Q: The target is a glyoxalase from the Terrabacteria group: MDHAVVHFEIVGDDPEALAQFYTELLGWKIEKMPGFTDYWAIDTGGEGPMGGMMKREAPQQTGLNYVAVEDVEGYAAKAVELGGQMVMGKTEVQGMGWFCVIIDPQGNPFGIWQCMEQQGCCCGCDTE

The starting binder is a nanobody, numbered sequentially along its chain: EVQLVESGGGLVQAGGSLRLSCVASGITLSAYLNAWYRQPPGNERDWVATIRQGITANADSVKGRFTVSRDNAKNTLYLQMNSLEPEDTATYYCWDFSWIIWGQGTLVTVSS

A model of the two together, with the target as the first chain:
């Protein structure tokens, strides 16, 4: 597995206005997700990862990058051994996979993502 | 001056309940990312539970027994601990992402 970034997040104080900015600048297709509070899916139209956009809830909040891994629990444990800090343990995203949130040794948060075995895409960007 | 202060620990019999509080002073708790950890005697600090924008997660060892919550109006993070077991004996720490800081800890002792 190529441990690639498979999902990115952008946060904003006014996500609808921010979505308009990115749509006008880059042509991204940004749609609010049904069943989620203040979360928008970002389709860049290219071969790279899809993203998410969410409302800023705290002043220091940044969006996370999510890196694909074979096993989120094993990689979270290894991250702690390497000097990181697990701050959110294995969490299921309905029907898509699991993630953990980790702080690296210099204080940067990021996610690790484990795709469900029957999914065709780790980020859920493929409709099939 | 920036502090997180845990309280609510103490001695409790197995099967009992406790509610821990973590009050922030000098800062406003993040509405984004807060966590509880615990350090059993003679062991390393372990993750217990996290709340991230209203989504919660718990370590397997406490799933179904512990509940994390946040009251933004009181600037307070909570951990409701039910069905306590002797293995839950530890010093409990709260953590806040906004300033990447820890509290001083509150001791929970669960007797059999």
């Amino acid at each position: 597995m190529d441990h690639a970034v498979v999902h990115f997040e952008i946060v904003g104080d006014d996500p609808e206005a921010l979505a308009q900015f990115y749509t006008e600048l880059l042509g991204w297709k940004i749609e609010k997700m049904p069943g989620f509070t203040d979360y928008w899916a970002i389709d860049t139209g290219g071969e790279g990862p899809m993203g998410g956009m969410m409302k800023r809830e705290a002043p220091q909040q940044t969006g996370l990058n999510y890196v694909a891994v074979e096993d989120v629990e094993g990689y979270a444990a290894k991250a702690v051994e390497l000097g990181g800090q697990m701050v959110m343990g294995k969490t299921e995203v309905q029907g898509m996979g699991w993630f953990c949130v980790i702080i690296d040794p210099q204080g940067n948060p990021f996610g690790i993502w484990q795709c469900m075995e029957q999914q065709g895409c780790c980020c859920g960007c493929d409709t099939e | 001056e920036v502090q997180l202060v845990e309280s609510g620990g103490g001695l409790v019999q197995a099967g009992g309940s406790l509610r821990l509080s973590c009050v922030a002073s000098g800062i406003t708790l993040s509405a984004y990312l807060n966590a509880w950890y615990r350090q059993p005697p003679g062991n390393e600090r372990d993750w217990v539970a996290t709340i991230r924008q209203g989504i919660t997660a718990n370590a397997d060892s406490v799933k179904g027994r512990f509940t994390v919550s946040r009251d933004n109006a009181k600037n307070t993070l909570y951990l409701q601990m039910n069905s306590l077991e002797p293995e839950d004996t530890a010093t409990y720490y709260c953590w806040d992402f906004s300033w990447i800081i820890w509290g001083q800890g509150t001791l929970v002792t669960v007797s059999s």

Where do they meet?

A: The nanobody covers target strands bearing Gln85, Val87, Met88 and Ile103, and reaches loop residues Glu57 and Gln61. All structures and binding effects here are a model's predictions, not measurements.

Q: Take nanobody Ala31 to Thr in CDR1, with Gln53 to Arg, Thr56 to Ile and Ala57 to Ser in CDR2. What happens?

A: Predicted affinity falls sharply. Gln53 originally hydrogen-bonds to the target's Gln61 and Lys55 backbone, but the variant has no reliable pose, so the cause is unclear.

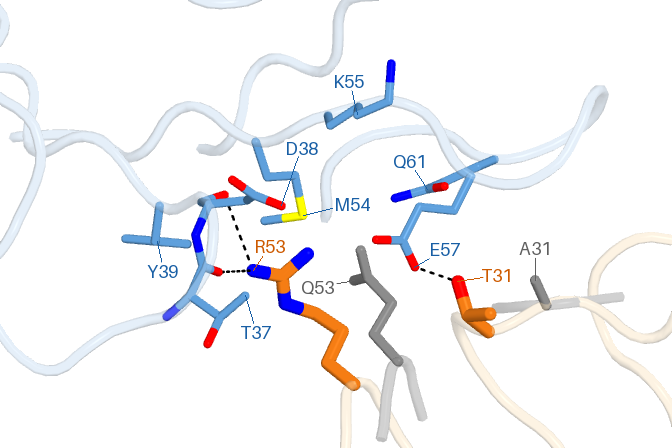
Gln53 to Arg and Ala31 to Thr near target Lys55, Glu57 and Gln61, with old side chains gray, new ones orange and target residues blue. Throughout, dashed lines are the polar contacts of just the one model drawn; only those that persist from model to model count as bonds in the text.

Q: What about Ser30 to Leu, Thr50 to Phe, Gln53 to Trp and, in CDR3, Trp99 to Asn?

A: Predicted affinity drops steeply, with no convincing placement. Phe cannot make Thr50's hydrogen bond to the target's Val87 backbone, one possible cause among several.

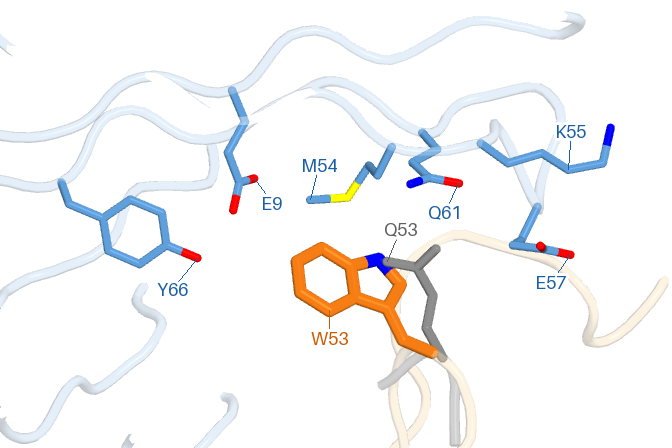
Gln53 to Trp, overlaid on the earlier pose, near target Glu57 and Gln61.

Q: And Tyr32 to Leu, Thr50 to Ile, Ile55 to Arg and Ile100 to Pro?

A: Another large fall in predicted affinity leaves the pose uncertain. Thr50's hydroxyl disappears again, as does the Tyr32 ring that lies against the target's Gln61.

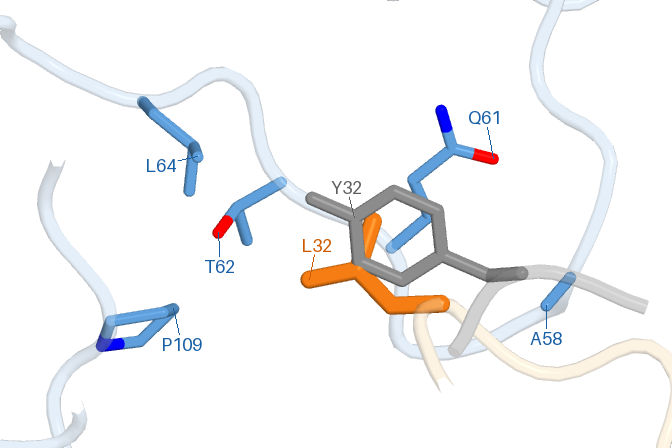
Tyr32 to Leu, overlaid on the earlier pose, near target Gln61 and Thr62.

Q: How do Arg52 to Met, Gln53 to Leu and Ile55 to Leu fare?

A: Predicted affinity rises, making this the current lead. Met52 gives up arginine's salt bridge to the target's Glu9 and hydrogen bond to Tyr66, but keeps Met88 and reaches Val101. Leu53 trades hydrogen bonds for packing against target Glu57 and Gln61, while Leu55 still touches Met88. Nonpolar contact seems to outweigh the lost bonds, though no mutation is isolated.

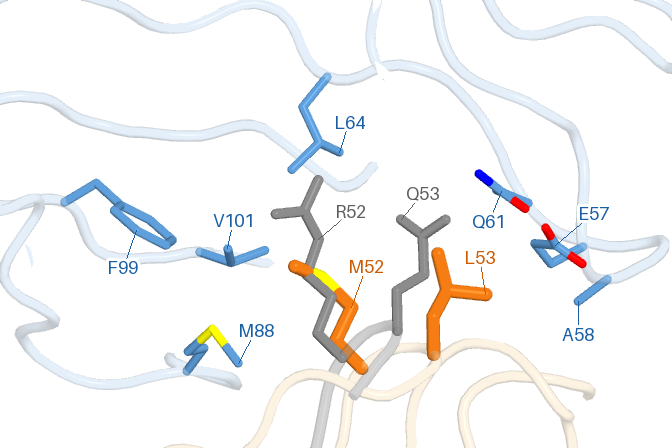
Arg52 to Met and Gln53 to Leu near target Glu57, Gln61, Met88 and Val101.

Q: From there, Leu33 to Gly, Leu53 to Ile and Ser98 to Asp?

A: Predicted affinity falls a long way, and no dependable pose emerges. Leu53's packing and Ser98's hydrogen bond to the target's Gln60 are at stake, and glycine may loosen CDR1.

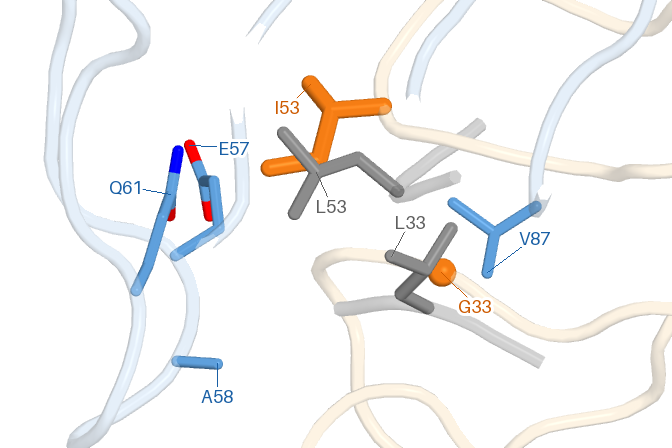
Leu53 to Ile and Leu33 to Gly near target Glu57, Gln61 and Val87.

Q: What of Tyr32 to Ser, Trp95 to Arg and Ser98 to Leu?

A: The pose and much of the predicted affinity are lost. Trp95 rests on the target's Gln85, Val87 and Ile103, a largely nonpolar patch that probably suits a charge poorly.

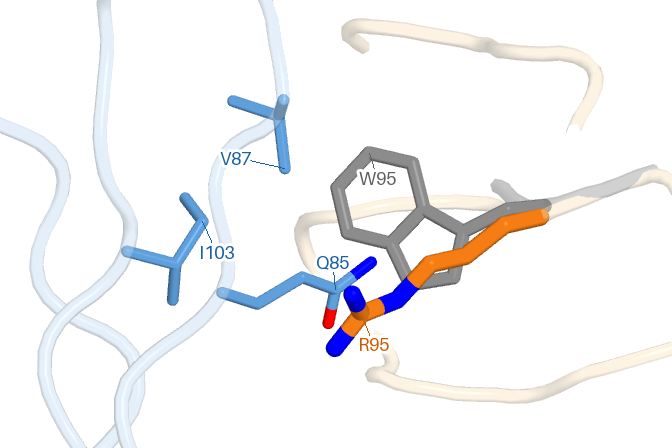
Trp95 to Arg, overlaid on the earlier pose, near target Gln85, Val87 and Ile103.

Q: Trp99 to Asn alone?

A: This raises predicted affinity and becomes the current lead. The contacts do not explain why: Trp99 has no stable partner, Asn99 only grazes the target's Gln60, and Tyr32 loses a hydrogen bond to the target's Thr62 backbone.

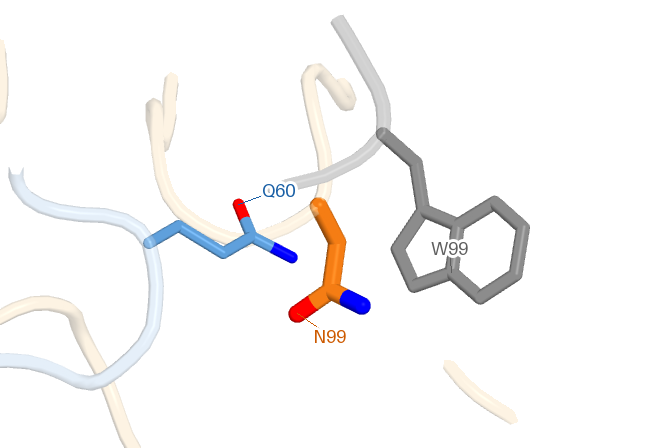
Trp99 to Asn beside target Gln60.

Q: Next, Ala31 to Pro, Met52 to Val and Ile100 to Met?

A: Predicted affinity falls heavily. Met52 spans the target's Met88, Phe99 and Val101, whereas the shorter valine reaches only Met88, a plausible cause. Position 31 also moves from target Glu57 to Ala58.

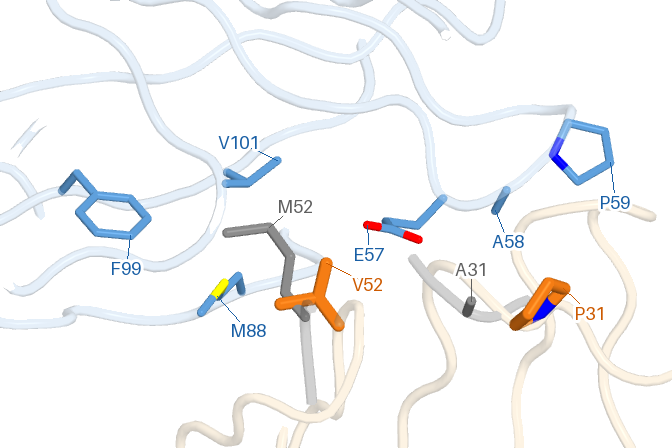
Met52 to Val and Ala31 to Pro near target Glu57, Ala58, Met88, Phe99 and Val101.

Q: How about Tyr32 to Lys, Leu33 to Lys, Phe97 to Asn and Ser98 to Thr?

A: Predicted affinity plunges, with no trustworthy pose. Two interface rings become polar side chains, including Phe97, which covers the target's hydrophobic Ile103 and Pro109.

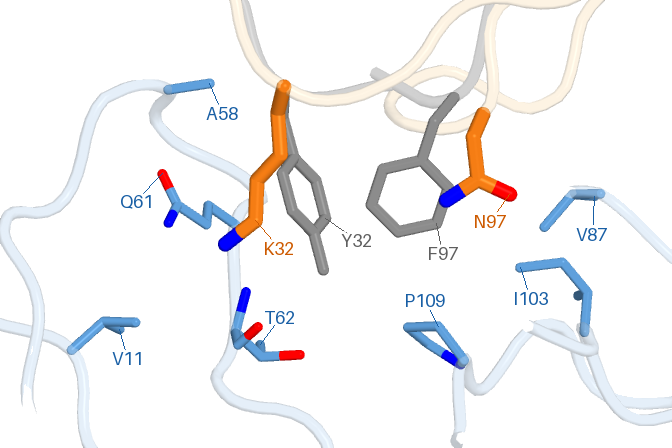
Tyr32 to Lys and Phe97 to Asn, overlaid on the earlier pose, near target Gln61, Ile103 and Pro109.

Q: What does Ala57 to Tyr do?

A: It lowers predicted affinity. The ring keeps the target's Met88 and adds Thr91, but nanobody Thr50, Met52 and Leu55 each lose packing. Its bulk may ease CDR2 off the surface.

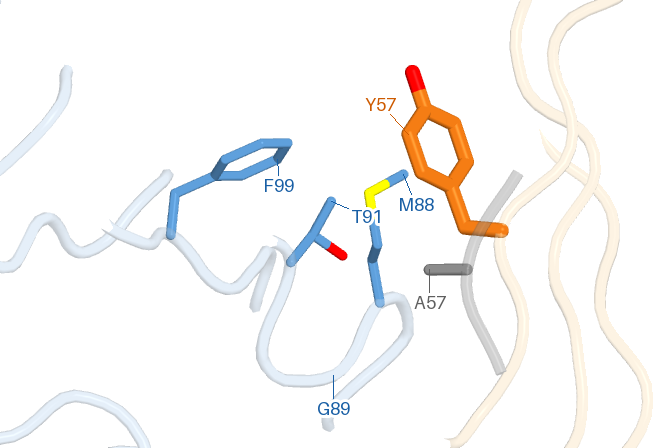
Ala57 to Tyr near target Met88 and Thr91.

Q: And Ala31 to Thr, Leu33 to Ile, Trp95 to Phe and Ser98 to Ala?

A: Predicted affinity rises, and the variant takes over as current lead with a shifted pose. Where Ala31 only packs against the target's Glu57, Thr31 adds side-chain and backbone hydrogen bonds. Ile33 settles onto target Val87, and Leu53 pairs backbones with target Thr37. These gains apparently outweigh Phe95 losing target Val87 and Ile103, and Ala98 losing a hydrogen bond to Gln60, but the credit cannot be divided.

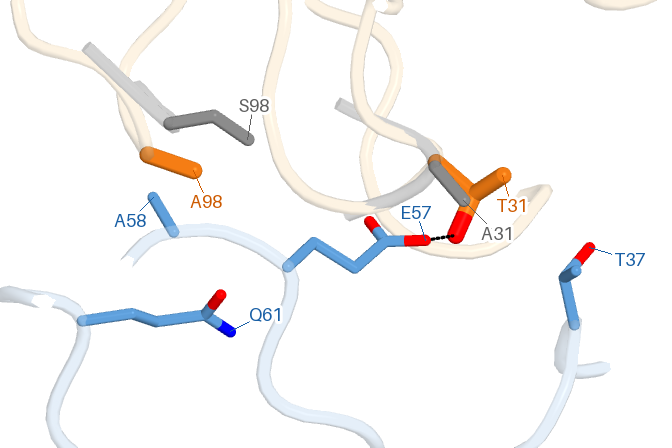
Ala31 to Thr and Ser98 to Ala near target Glu57 and Gln61, with the old binder overlaid on the new pose.

Q: Leu53 to Ile by itself?

A: Predicted affinity falls sharply, and the pose becomes unreliable. In the current lead, Leu53 nestles against the target's Phe36 and Tyr39. Isoleucine is equally large but branches nearer the backbone, so shape probably matters here.

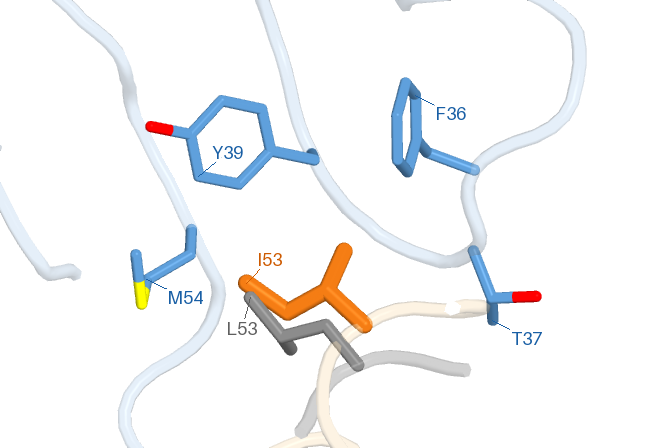
Leu53 to Ile near target Phe36, Thr37 and Tyr39.

Q: What about Tyr32 to Phe, Leu53 to Glu, Asn99 to Arg and Ile100 to Gly?

A: The fall in predicted affinity is large. Glu53 merely brushes the target's aromatic residues and loses the Thr37 bond. Phe32 keeps target Met54 but loses Gln61 and Glu57, and Gly100 leaves Gln60. Arg99's new hydrogen bond to the target's Glu57 backbone evidently cannot compensate.

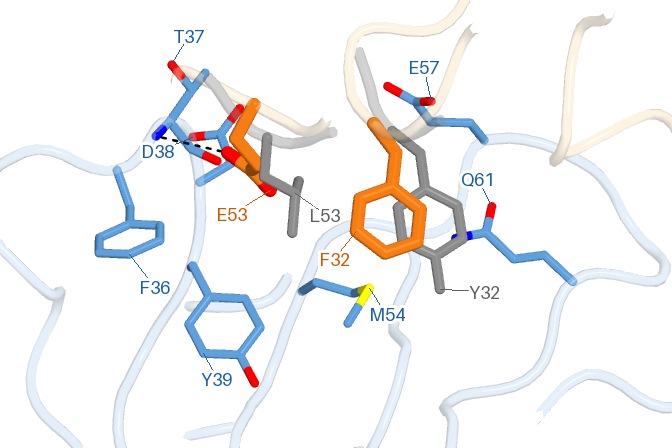
Tyr32 to Phe and Leu53 to Glu near target Phe36, Tyr39, Met54 and Gln61.

Q: And Phe97 to Tyr?

A: Predicted affinity drops markedly. Tyr97 keeps the target's Ile103 and Pro109 and hydrogen-bonds to the Gly107 backbone, but loses Val87. Ser30 and Thr31 also lose contacts with target Glu57, suggesting that accommodating the hydroxyl disturbs the wider fit.

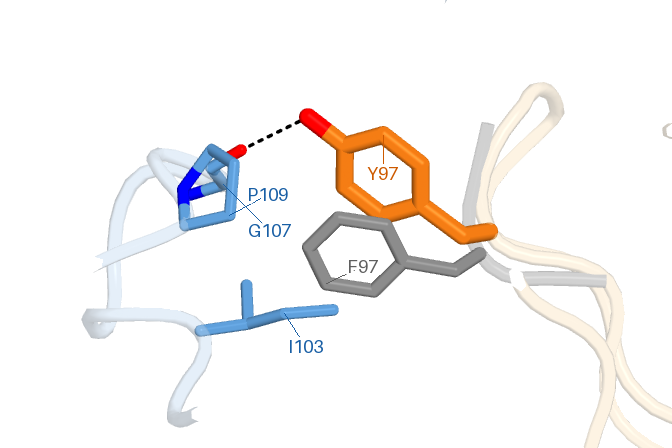
Phe97 to Tyr near target Ile103, Gly107 and Pro109, with the old binder overlaid on the new pose.

Q: How does Thr50 to Tyr fare?

A: Predicted affinity falls steeply, with no credible pose. Thr50 sits against the target's Met88 and hydrogen-bonds to the Val87 backbone. Tyrosine's hydroxyl lies much farther out, and its ring probably does not fit.

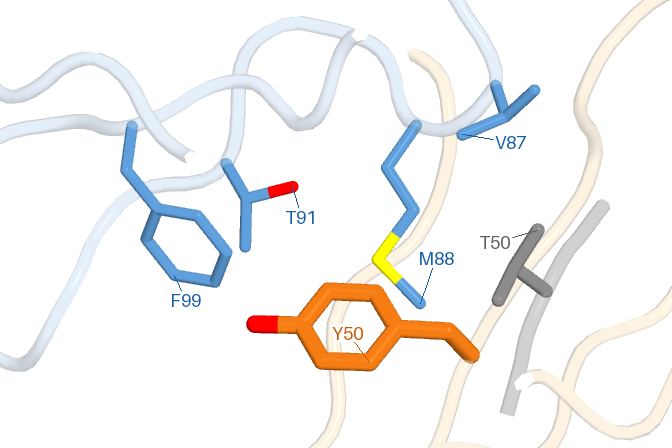
Thr50 to Tyr near target Val87 and Met88.

Q: Ala57 to Ser, Phe95 to Trp and Ile100 to Gln?

A: Predicted affinity rises, giving a new current lead. Ser57 keeps alanine's packing on the target's Met88 and Gly89 and adds a hydrogen bond to the Gly89 backbone. Trp95 regains target Val87 and Ile103. Either could drive the gain, despite Gln100 leaving target Gln60 and Phe97 leaving Val87.

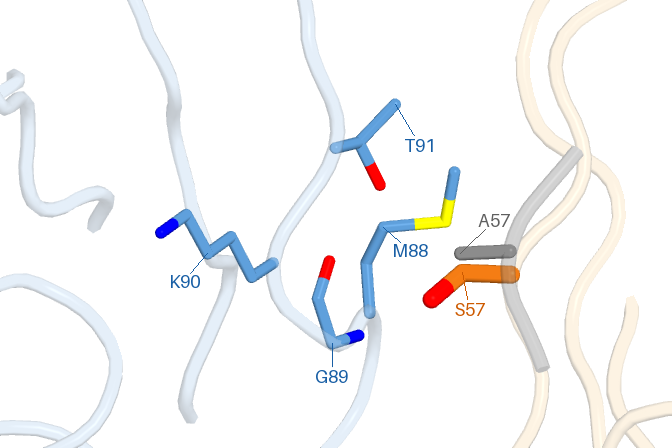
Ala57 to Ser near target Met88 and Gly89.

Q: What about Met52 to Val, Leu55 to Ile and Asn99 to Leu?

A: Predicted affinity falls sharply. Val52 again misses the target's Phe99 and Val101, while Ile55 loses leucine's hold on Phe36, Thr91 and Phe99. Leu99 finds no lasting partner. The pose shifts, and CDR1 loses contacts with target Glu57 and Met54.

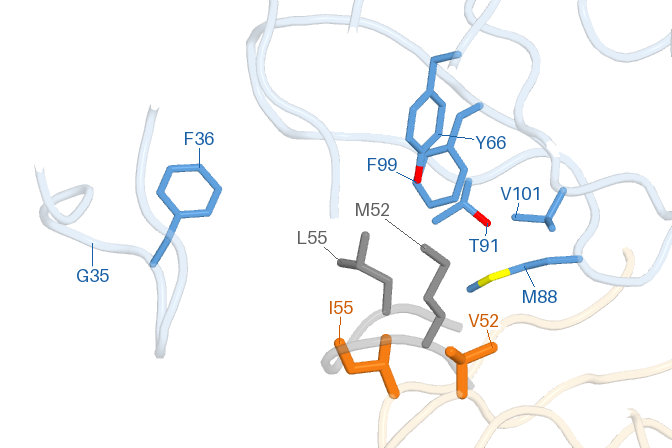
Met52 to Val and Leu55 to Ile near target Phe36, Thr91, Phe99 and Val101.

Q: Which design is best overall?

A: The current lead, with a confident modelled interface and predicted affinity far above the start: EVQLVESGGGLVQAGGSLRLSCVASGITLSTYINAWYRQPPGNERDWVATIMLGLTSNADSVKGRFTVSRDNAKNTLYLQMNSLEPEDTATYYCWDFANQIWGQGTLVTVSS

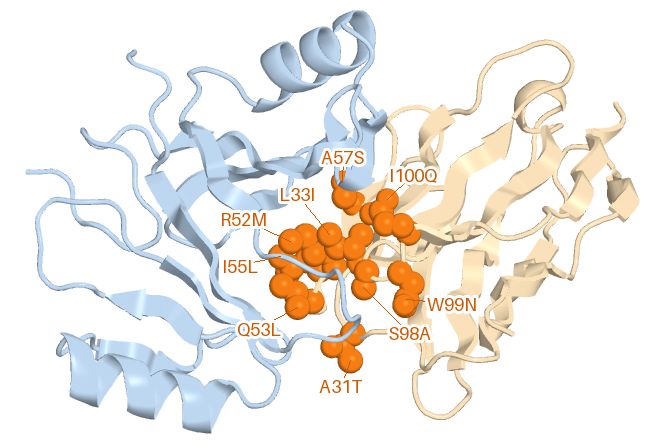
The final complex, target pale blue and binder pale orange, with side chains that differ from the start as orange spheres.

Q: What does this target want from a binder?

A: The predictions favor nonpolar coverage edged with hydrogen bonds. Nanobody Met52 supplies reach across the target's Met88, Phe99 and Val101, and Leu53 and Leu55 fit against its aromatic residues. Ile33, Trp95 and Phe97 cover target Val87, Ile103 and Pro109, although a smaller ring at 95 is tolerated.

Small hydroxyl side chains suit positions 31, 50 and 57, bonding to the target's Glu57 and the backbones of Val87 and Gly89. Tyr32 lies on target Met54 and Gln61. Framework Tyr37 and Trp47, never varied, grip the target's stretch from Gln85 to Gly89.

Single mutations argue against tyrosine at 50, 57 or 97, isoleucine at 53 and tryptophan at 99. Less certainly, since other mutations accompany them, the predictions disfavor valine at 52, isoleucine at 55 and charges at 53 or 95.